User: The N-terminal methionine of phosphocarrier protein HPr lies against a light-chain loop of my antibody Fv. What else holds this interface together?

Target: MYSKEVIVRNKTGIHARPATMFVKMASSFTSDISIEKDGKQANCKSLINILSMGITKDCKIKISADGFDEEKAVSELVKMVEAKFGEA

Starting Fv: VH: EVQLLESGGGLVQPGGSLRLSCAASGFTFSDYDMSWVRQAPGKGLEWVSSIRFKDGTAYYADSVKGRFTISRDNSKNTLYLQMNSLRAEDTAVYYCARGERTGGFHGRGLDVWGQGTTVTVSS VL: QAVLTQPASLSASPGASASLTCTLRSGFSVSDSIIYWYQQKPGSPPQYLLRYDSDSLKQQGSGVPSRFSGSKDASANAGILLISGLQSEDEADYYCMITRSGAKVFGGGTKLTVL

Modelled complex:
């Protein structure tokens, strides 16, 4: 398992289009991928689970992956969050 | 009661083959990752192989890649390990182990273990 | 070298505490890893004790007494199993485990003697 913490800085957080983008990217990797906020975990390959997390701007999250491509999966998802999903 | 029961161990010559089976009961087998872990006499634990429940993705220790094949039959609640090209260093007790679950995320811990089956590879 | 290093043996008195370490090799970080712990008594299969990632992301195995707990020492790059109120039945081999790239990696084990 490999994991990294990142702070969500985009206006929308991980809802709507950002959530769809996040889940789509997570689903392109073979590793199992989870996200944690305040002790709550969700499967990053499930849109319903991601939306249930309630991740808003300025939330600290931990992205974890376990599998062949775990480091690439975490790295690319962290990059997406740091790039603010292409919004302000 | 959750149970795992290994079988198929025995004495085999170097270069030979064995197939281990693990019969699962007391839980929904198709919902769990499964693993094989071995322990040579007087030695520590060594992970051998794992198989994911979702898509059947298999992982292998470098020491067994190309020689061992993990598989599962969900209709029979059974895990298998096909062992080919056996070597003396494969001599061990082989444990079947179940991957833990945590909510909607699969754990990586091995929460239930069988009693083991002994494989002896010797001339 | 070995990915996980555990001391080969440790002794402690009944009623005392034992602190079992699991040190990750350079190139691995305990902060990026969930540490799993197993107990094995002679002639028996291993049994799951607990996992530790953080105080908010930890799990006790079914039926495992609360006197078993996990932690991390970031400065030592180590996972720690703490056993408080040691009892004679705690005499066993203890293994740590992490996962990496789909593989499971065990430490060499620590033989705990309760004197």
């Amino acid at each position: 398992m490999y994991s990294k913490e990142v702070i969500v800085r985009n206006k929308t957080g991980i809802h709507a289009r950002p959530a769809t983008m996040f889940v789509k990217m997570a689903s392109s990797f073979t590793s199992d991928i989870s996200i944690e906020k305040d002790g709550k975990q969700a499967n990053c390959k499930s849109l319903i689970n991601i939306l249930s997390m309630g991740i808003t701007k300025d939330c600290k999250i931990k992205i974890s992956a376990d599998g062949f491509d775990e480091e690439k999966a975490v790295s690319e998802l962290v990059k997406m969050v740091e790039a603010k999903f292409g919004e302000a | 009661e959750v149970q795992l029961l290994e079988s198929g161990g025995g004495l085999v010559q170097p270069g030979g083959s064995l197939r281990l089976s693990c019969a699962a009961s007391g839980f929904t087998f198709s919902d769990y990752d499964m693993s094989w872990v071995r322990q040579a006499p007087g030695k520590g634990l060594e992970w051998v192989s794992s198989i994911r429940f979702k898509d059947g993705t298999a992982y292998y220790a470098d020491s067994v890649k190309g020689r061992f094949t993990i598989s599962r039959d969900n209709s029979k609640n059974t895990l298998y390990l096909q062992m080919n090209s056996l070597r003396a260093e494969d001599t061990a007790v082989y444990y079947c182990a179940r991957g833990e679950r945590t909510g909607g995320f699969h754990g990586r811990g091995l929460d239930v273990w069988g009693q083991g089956t002994t494989v002896t590879v010797s001339s | 070298q070995a990915v996980l290093t555990q001391p080969a043996s440790l002794s402690a008195s009944p009623g005392a505490s034992a602190s079992l370490t699991c040190t990750l090799r350079s190139g691995f970080s305990v902060s990026d890893s969930i540490i799993y712990w197993y107990q094995q008594k002679p002639g028996s299969p291993p049994q799951y004790l607990l996992r530790y990632d953080s105080d908010s992301l930890k799990q006790q195995g079914s039926g495992v007494p609360s006197r078993f707990s996990g932690s991390k020492d970031a400065s030592a790059n180590a996972g720690i199993l703490l056993i408080s109120g040691l009892q004679s039945e705690d005499e066993a081999d203890y293994y740590c485990m992490i996962t990496r790239s789909g593989a499971k990696v065990f430490g060499g084990g620590t033989k705990l003697t309760v004197l």

Model: Every structure and binding outcome here is a model's prediction, with no experimental measurement behind it. Numbering runs sequentially along each chain. Heavy-chain R52 and R108 form salt bridges with HPr D32, and heavy-chain F105 rests on HPr S34. The light-chain loops meet HPr's N-terminal stretch and reach its E36, K62 and E70.

User: With the start as the running best, what do light-chain T99→E and G102→Q do?

Model: Both sit in CDR-L3, where T99 hydrogen-bonds to the backbone of HPr M1 and G102 grazes HPr D66, G67 and E70. The modelled interface deteriorates. No reliable pose emerges, but an added negative charge and extra bulk may suit this acidic patch poorly.

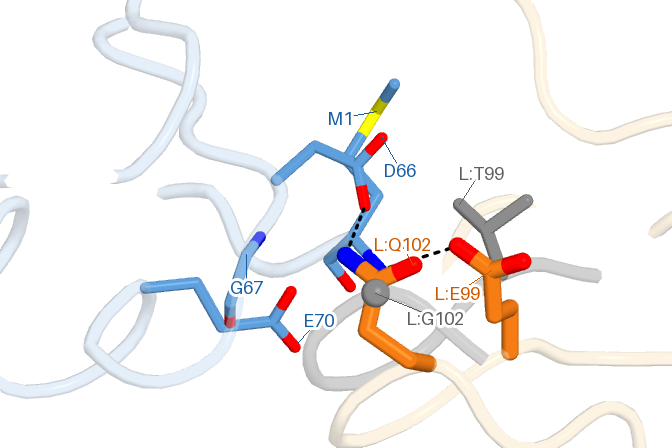
Light-chain T99→E and G102→Q near HPr M1, D66, G67 and E70, with old side chains gray, new ones orange and target residues blue. Only one of the repeated predictions is pictured each time, with dashes for its possible hydrogen bonds; the text goes by what most predictions agree on, which may be fewer bonds.

User: And light-chain T99→I with G102→Y?

Model: These replace the same threonine at HPr M1 and the same glycine. The variant is a poorer predicted binder, with no dependable placement. Neither edit adds charge, so crowding or loss of the threonine hydroxyl could be responsible.

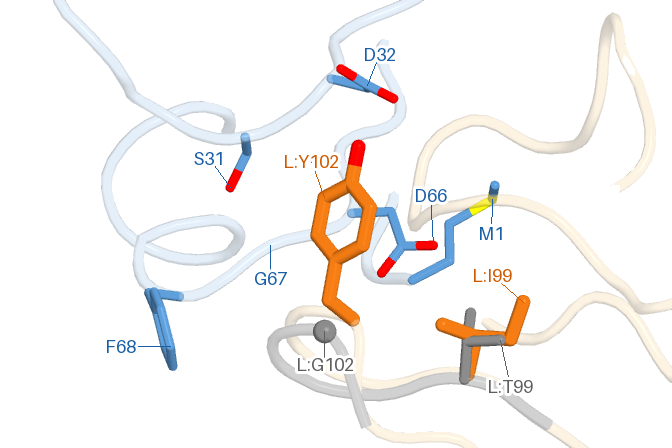
Light-chain T99→I and G102→Y, laid onto the earlier pose near HPr M1, D66, G67 and F68.

User: What about light-chain R100→E?

Model: R100, also in CDR-L3, hydrogen-bonds to the backbone of HPr M1. The predicted effect is negative. The new contacts are uncertain, though a glutamate would plausibly be repelled by nearby HPr E70 and E71.

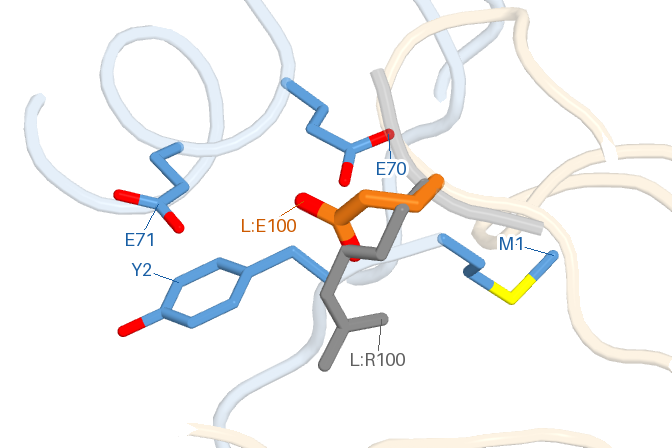
Light-chain R100→E, laid onto the earlier pose beside HPr M1, Y2, E70 and E71.

User: How does heavy-chain K54→F fare with light-chain T99→Y?

Model: K54, in CDR-H2, has no steady target contact, while T99 holds HPr M1. By the model, this variant is less likely to bind. It has no trustworthy pose; disturbing the hold on M1 is one possible cause, but either edit could contribute.

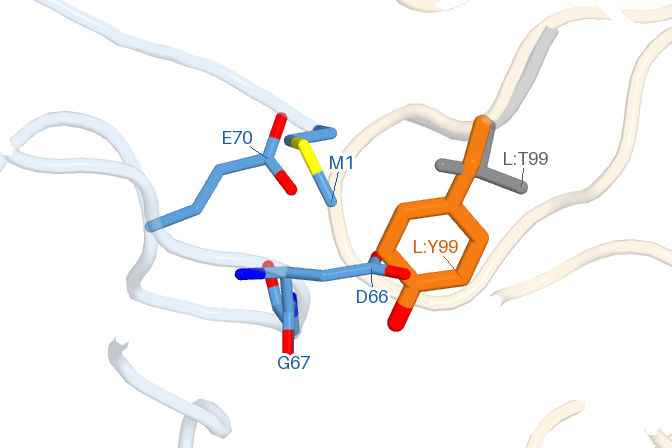
Light-chain T99→Y, laid onto the earlier pose near HPr M1, D66, G67 and E70.

User: And light-chain S101→F?

Model: The backbone of S101, in CDR-L3, hydrogen-bonds to HPr E70. Predicted binding is poorer, so the start remains the running best. The model cannot settle on a pose, perhaps because a bulky nonpolar ring has little to offer the carboxylates there.

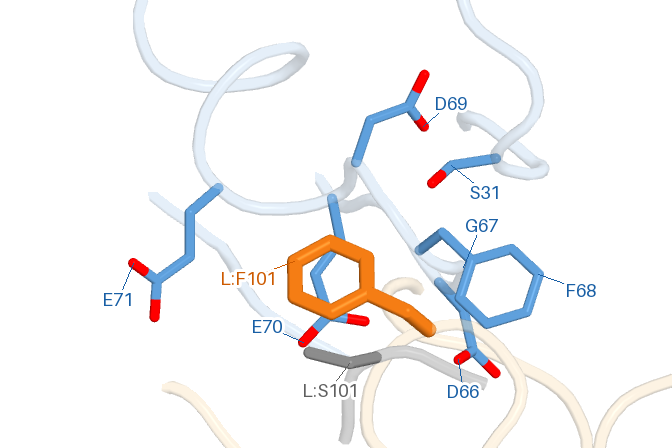
Light-chain S101→F, laid onto the earlier pose near HPr F68, D69, E70 and E71.

User: What happens with light-chain D32→N?

Model: This CDR-L1 aspartate makes a salt bridge with HPr K4 and a backbone hydrogen bond to HPr S3. The modelled interface improves greatly, and the variant becomes the running best. The asparagine gives up the salt bridge, but lies against HPr Y2, pairs backbone to backbone with S3 and further hydrogen-bonds to that residue's backbone. An amide can donate hydrogen bonds where a carboxylate cannot, which probably suits this exposed strand.

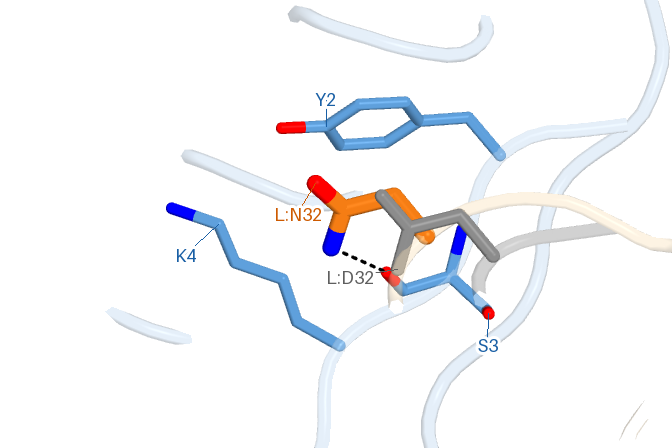
Light-chain D32→N beside HPr Y2, S3 and K4.

User: From there, what about light-chain N32→G and D53→Y?

Model: N32 holds HPr Y2 and S3, and D53, in CDR-L2, forms a salt bridge with HPr K62. The predicted effect is strongly negative. No convincing pose remains, possibly because the amide and the charge pair disappear together.

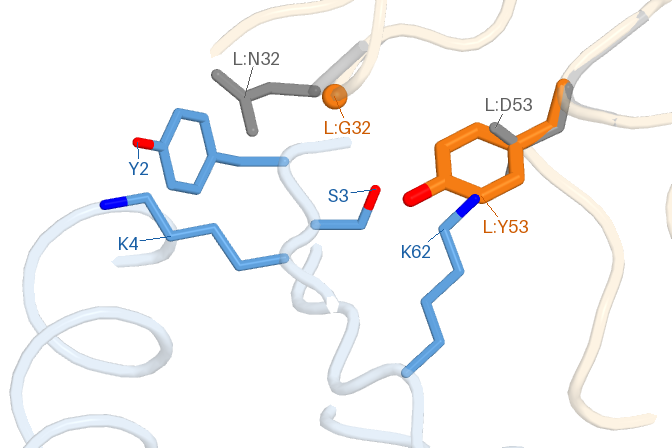
Light-chain N32→G and D53→Y, laid onto the earlier pose near HPr Y2, S3, K4 and K62.

User: And light-chain N32→M with D53→Q?

Model: The same contacts with HPr Y2, S3 and K62 are involved. This is a far poorer predicted binder, and its placement is unresolved. Methionine presumably cannot replace the amide's hydrogen bonding, and glutamine, although polar, lacks the charge for a salt bridge.

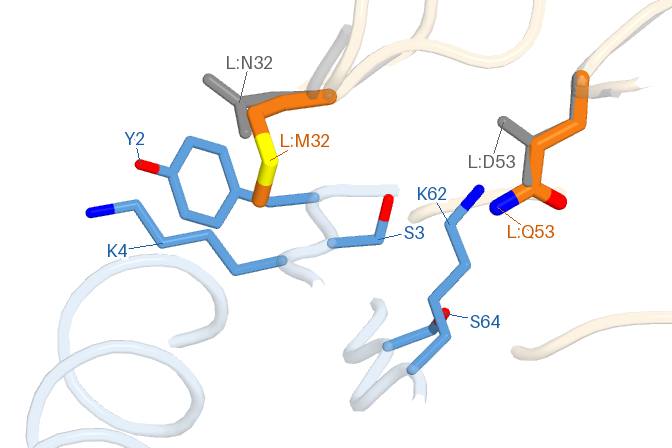
Light-chain N32→M and D53→Q, laid onto the earlier pose near HPr Y2, S3, K62 and S64.

User: What of light-chain N32→L with D53→P?

Model: Again the partners of HPr Y2, S3 and K62 change. Binding becomes much less likely, by the model, and the running best keeps N32 and D53. There is no reliable pose to inspect. The same polar losses may explain it, although these paired edits cannot show which position matters more.

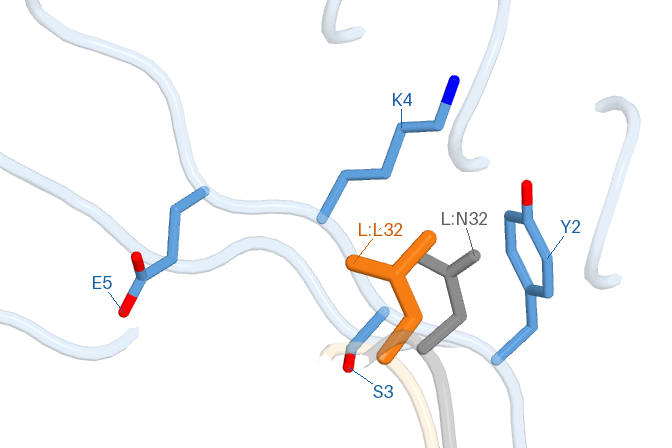
Light-chain N32→L, laid onto the earlier pose beside HPr Y2, S3, K4 and E5.

User: What do light-chain S33→Y and S101→R do?

Model: S33, in CDR-L1, makes no lasting contact, and S101 has its backbone bond to HPr E70. The result is a far better predicted binder, and both edits carry forward. Y33 settles against HPr M1 and Y2. R101 keeps the backbone bond, lies along HPr E70 and E71, and forms a salt bridge with E71.

Elsewhere, light-chain R100 trades its bond to HPr M1 for a salt bridge with HPr E71, light-chain I34 leaves M1, and heavy-chain H106 meets HPr Q41. Aromatic packing and complementary charge may both help, but their shares cannot be separated.

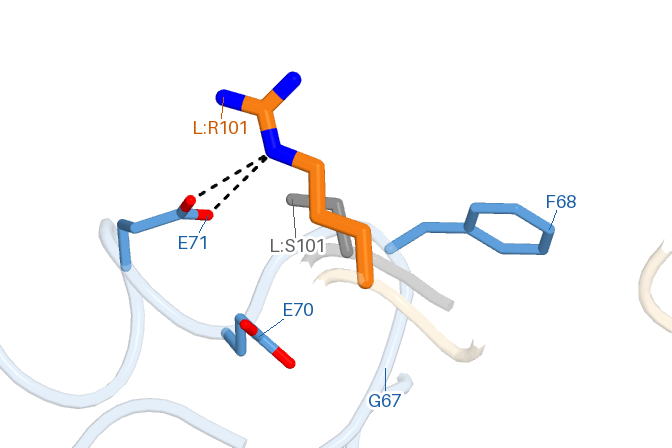
Light-chain S101→R beside HPr G67, F68, E70 and E71.

User: Suppose heavy-chain Y59→R comes with light-chain R101→S?

Model: Y59, in CDR-H2, rests on HPr F68, while R101 engages HPr E70 and E71. The modelled interface deteriorates. R59 only brushes HPr G67 and F68, S101 keeps just the backbone bond to E70, and heavy-chain H106 leaves HPr Q41. That fits a useful role for R101, though the lost tyrosine packing could also be the cause.

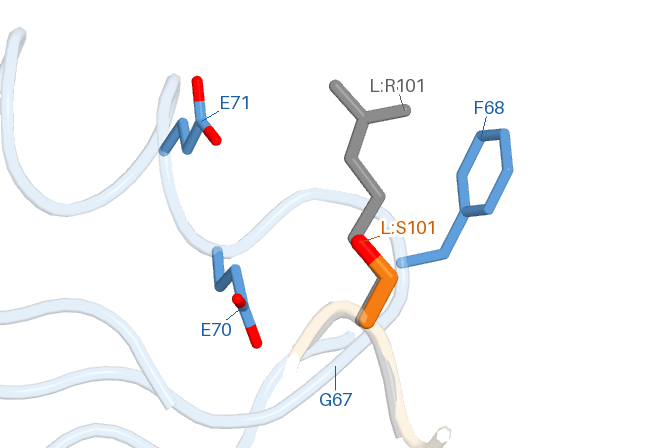
Light-chain R101→S beside HPr G67, F68, E70 and E71.

User: And light-chain L57→D?

Model: In the running best, this CDR-L2 leucine leans on HPr E36. Predicted binding is essentially unchanged, and the edit is not kept. D57 gains a salt bridge with HPr K62 but sits near the negative E36, so attraction and repulsion may cancel. Light-chain I34 also replaces Y33 against HPr M1, and heavy-chain H106 loses HPr Q41.

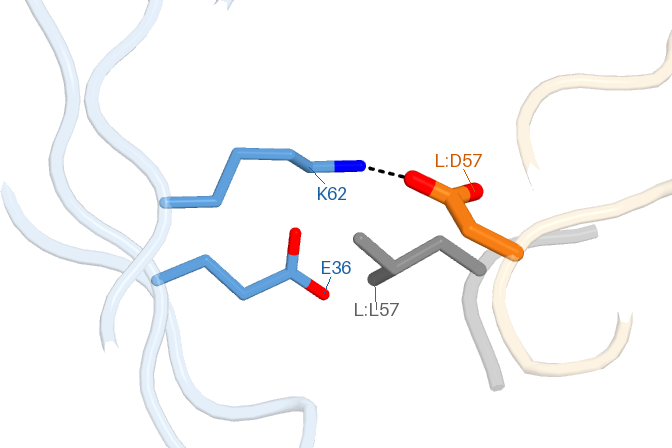
Light-chain L57→D near HPr E36 and K62.

User: What about heavy-chain G104→I together with light-chain L57→D?

Model: G104, in CDR-H3, scarcely reaches HPr Q41, and L57 still leans on HPr E36. The predicted effect is positive, so both edits enter the running best. I104 nestles against HPr S34, A42 and N43, and its backbone hydrogen-bonds to Q41. D57 again meets HPr E36 and K62, while heavy-chain Y59 and H106 lose their packing on HPr F68 and Q41, respectively. Since L57→D alone is neutral, the gain probably comes from isoleucine covering a surface that glycine leaves open.

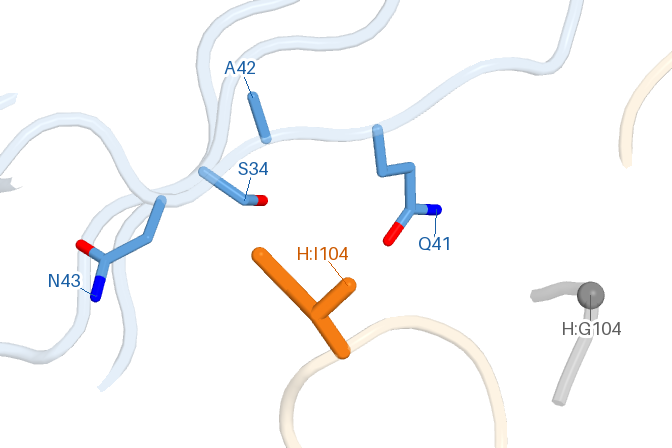
Heavy-chain G104→I near HPr S34, Q41, A42 and N43, with the old binder laid onto the new pose.

User: How does heavy-chain K54→R fare with light-chain T99→Y?

Model: K54 still has no regular partner, and T99 bonds to the backbone of HPr M1. The model finds this variant less likely to bind. R54 gains a salt bridge with HPr D32. Y99 keeps the backbone pairing and presses against HPr M1 and D66, but the threonine's side-chain hydrogen bond is gone. That bond may be worth more than the added contacts, though no variant changes T99 alone.

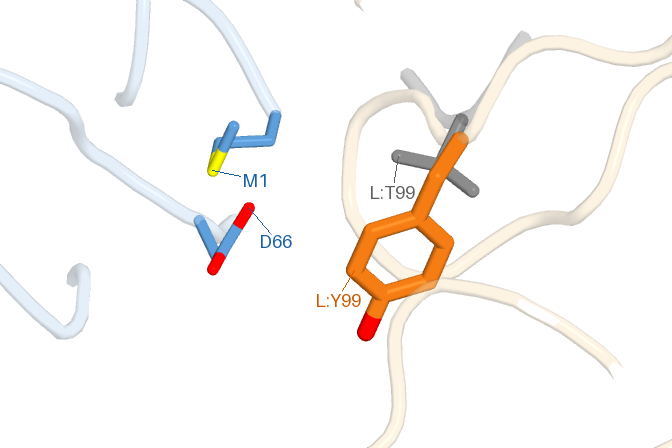
Light-chain T99→Y beside HPr M1 and D66.

User: And light-chain S31→A?

Model: This CDR-L1 serine only skims HPr S3. The modelled interface holds about level, and the running best stays as it is. Alanine makes similarly faint contact, suggesting that the hydroxyl contributes little.

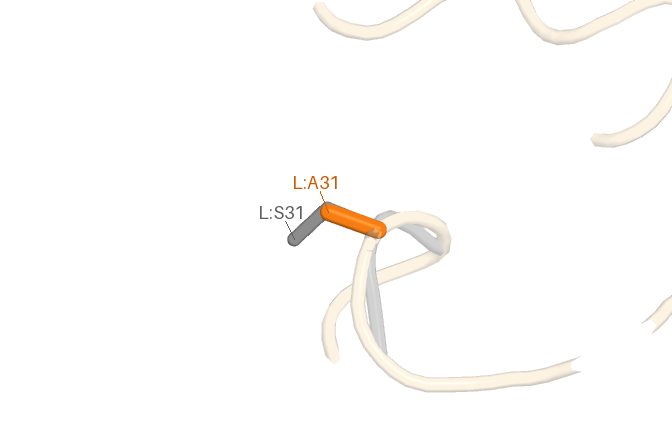
Light-chain S31→A, with no HPr residue close enough to be drawn.

User: What does light-chain Y33→P do?

Model: Y33 lies against HPr M1 and Y2. The modelled interface deteriorates sharply. Proline hardly reaches M1. Neighbouring light-chain N32 loses a hydrogen bond it makes to HPr Y2 in the running best, and its backbone pairing with HPr S3 gives way to a different backbone hydrogen bond. Heavy-chain I104 also loses its bond to HPr Q41. Besides removing the aromatic ring, proline likely reshapes the loop.

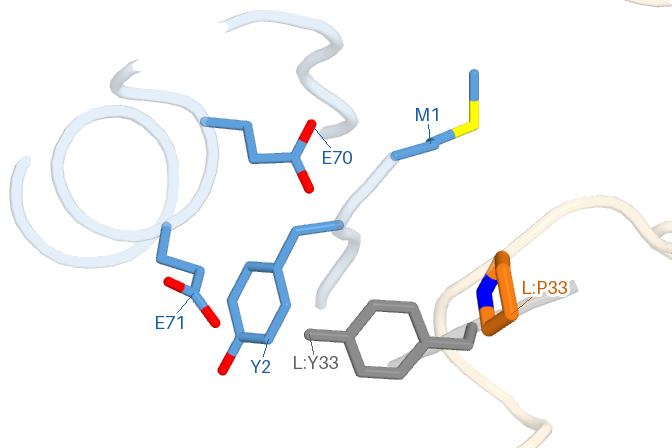
Light-chain Y33→P near HPr M1, Y2, E70 and E71.

User: Which design comes out best overall?

Model: The one with heavy-chain G104→I and light-chain D32→N, S33→Y, L57→D and S101→R. It is a far better predicted binder than the start, and its interface is modelled with confidence.

Its sequence: VH: EVQLLESGGGLVQPGGSLRLSCAASGFTFSDYDMSWVRQAPGKGLEWVSSIRFKDGTAYYADSVKGRFTISRDNSKNTLYLQMNSLRAEDTAVYYCARGERTGIFHGRGLDVWGQGTTVTVSS VL: QAVLTQPASLSASPGASASLTCTLRSGFSVSNYIIYWYQQKPGSPPQYLLRYDSDSDKQQGSGVPSRFSGSKDASANAGILLISGLQSEDEADYYCMITRRGAKVFGGGTKLTVL

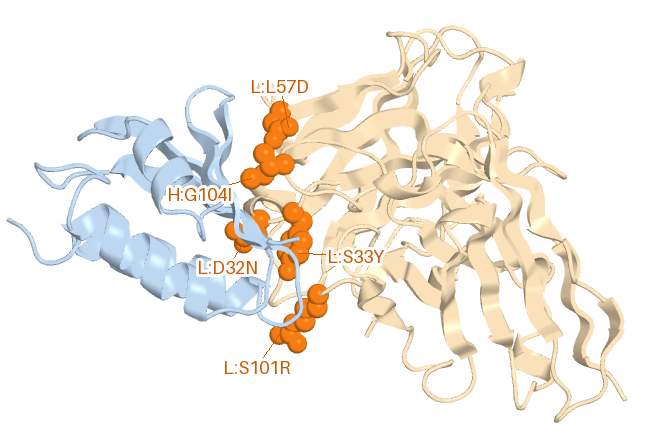
The whole final complex, with HPr pale blue, the Fv pale orange and side chains that differ from the start as orange spheres.

User: So what does this target want from a binder?

Model: The predictions favor hydrogen bonding and packing along HPr M1, Y2 and S3. The clearest case is asparagine at light-chain 32, supported by an aromatic ring at light-chain 33 and, less certainly, a small hydroxyl-bearing threonine at light-chain 99.

They also favor positive side chains at light-chain 100 and 101, facing HPr E70 and E71, and hydrophobic ones at heavy-chain 104 and 105, covering HPr S34 and N43. An acid at light-chain 53 pairs with HPr K62 and seems worth keeping, whereas another at light-chain 57 brings no predicted gain alone.

By the model, the light-chain edits to avoid are proline at 33, glutamate at 100 and phenylalanine at 101. Paired edits also argue against replacing light-chain N32 and D53 together, or enlarging light-chain T99 and G102.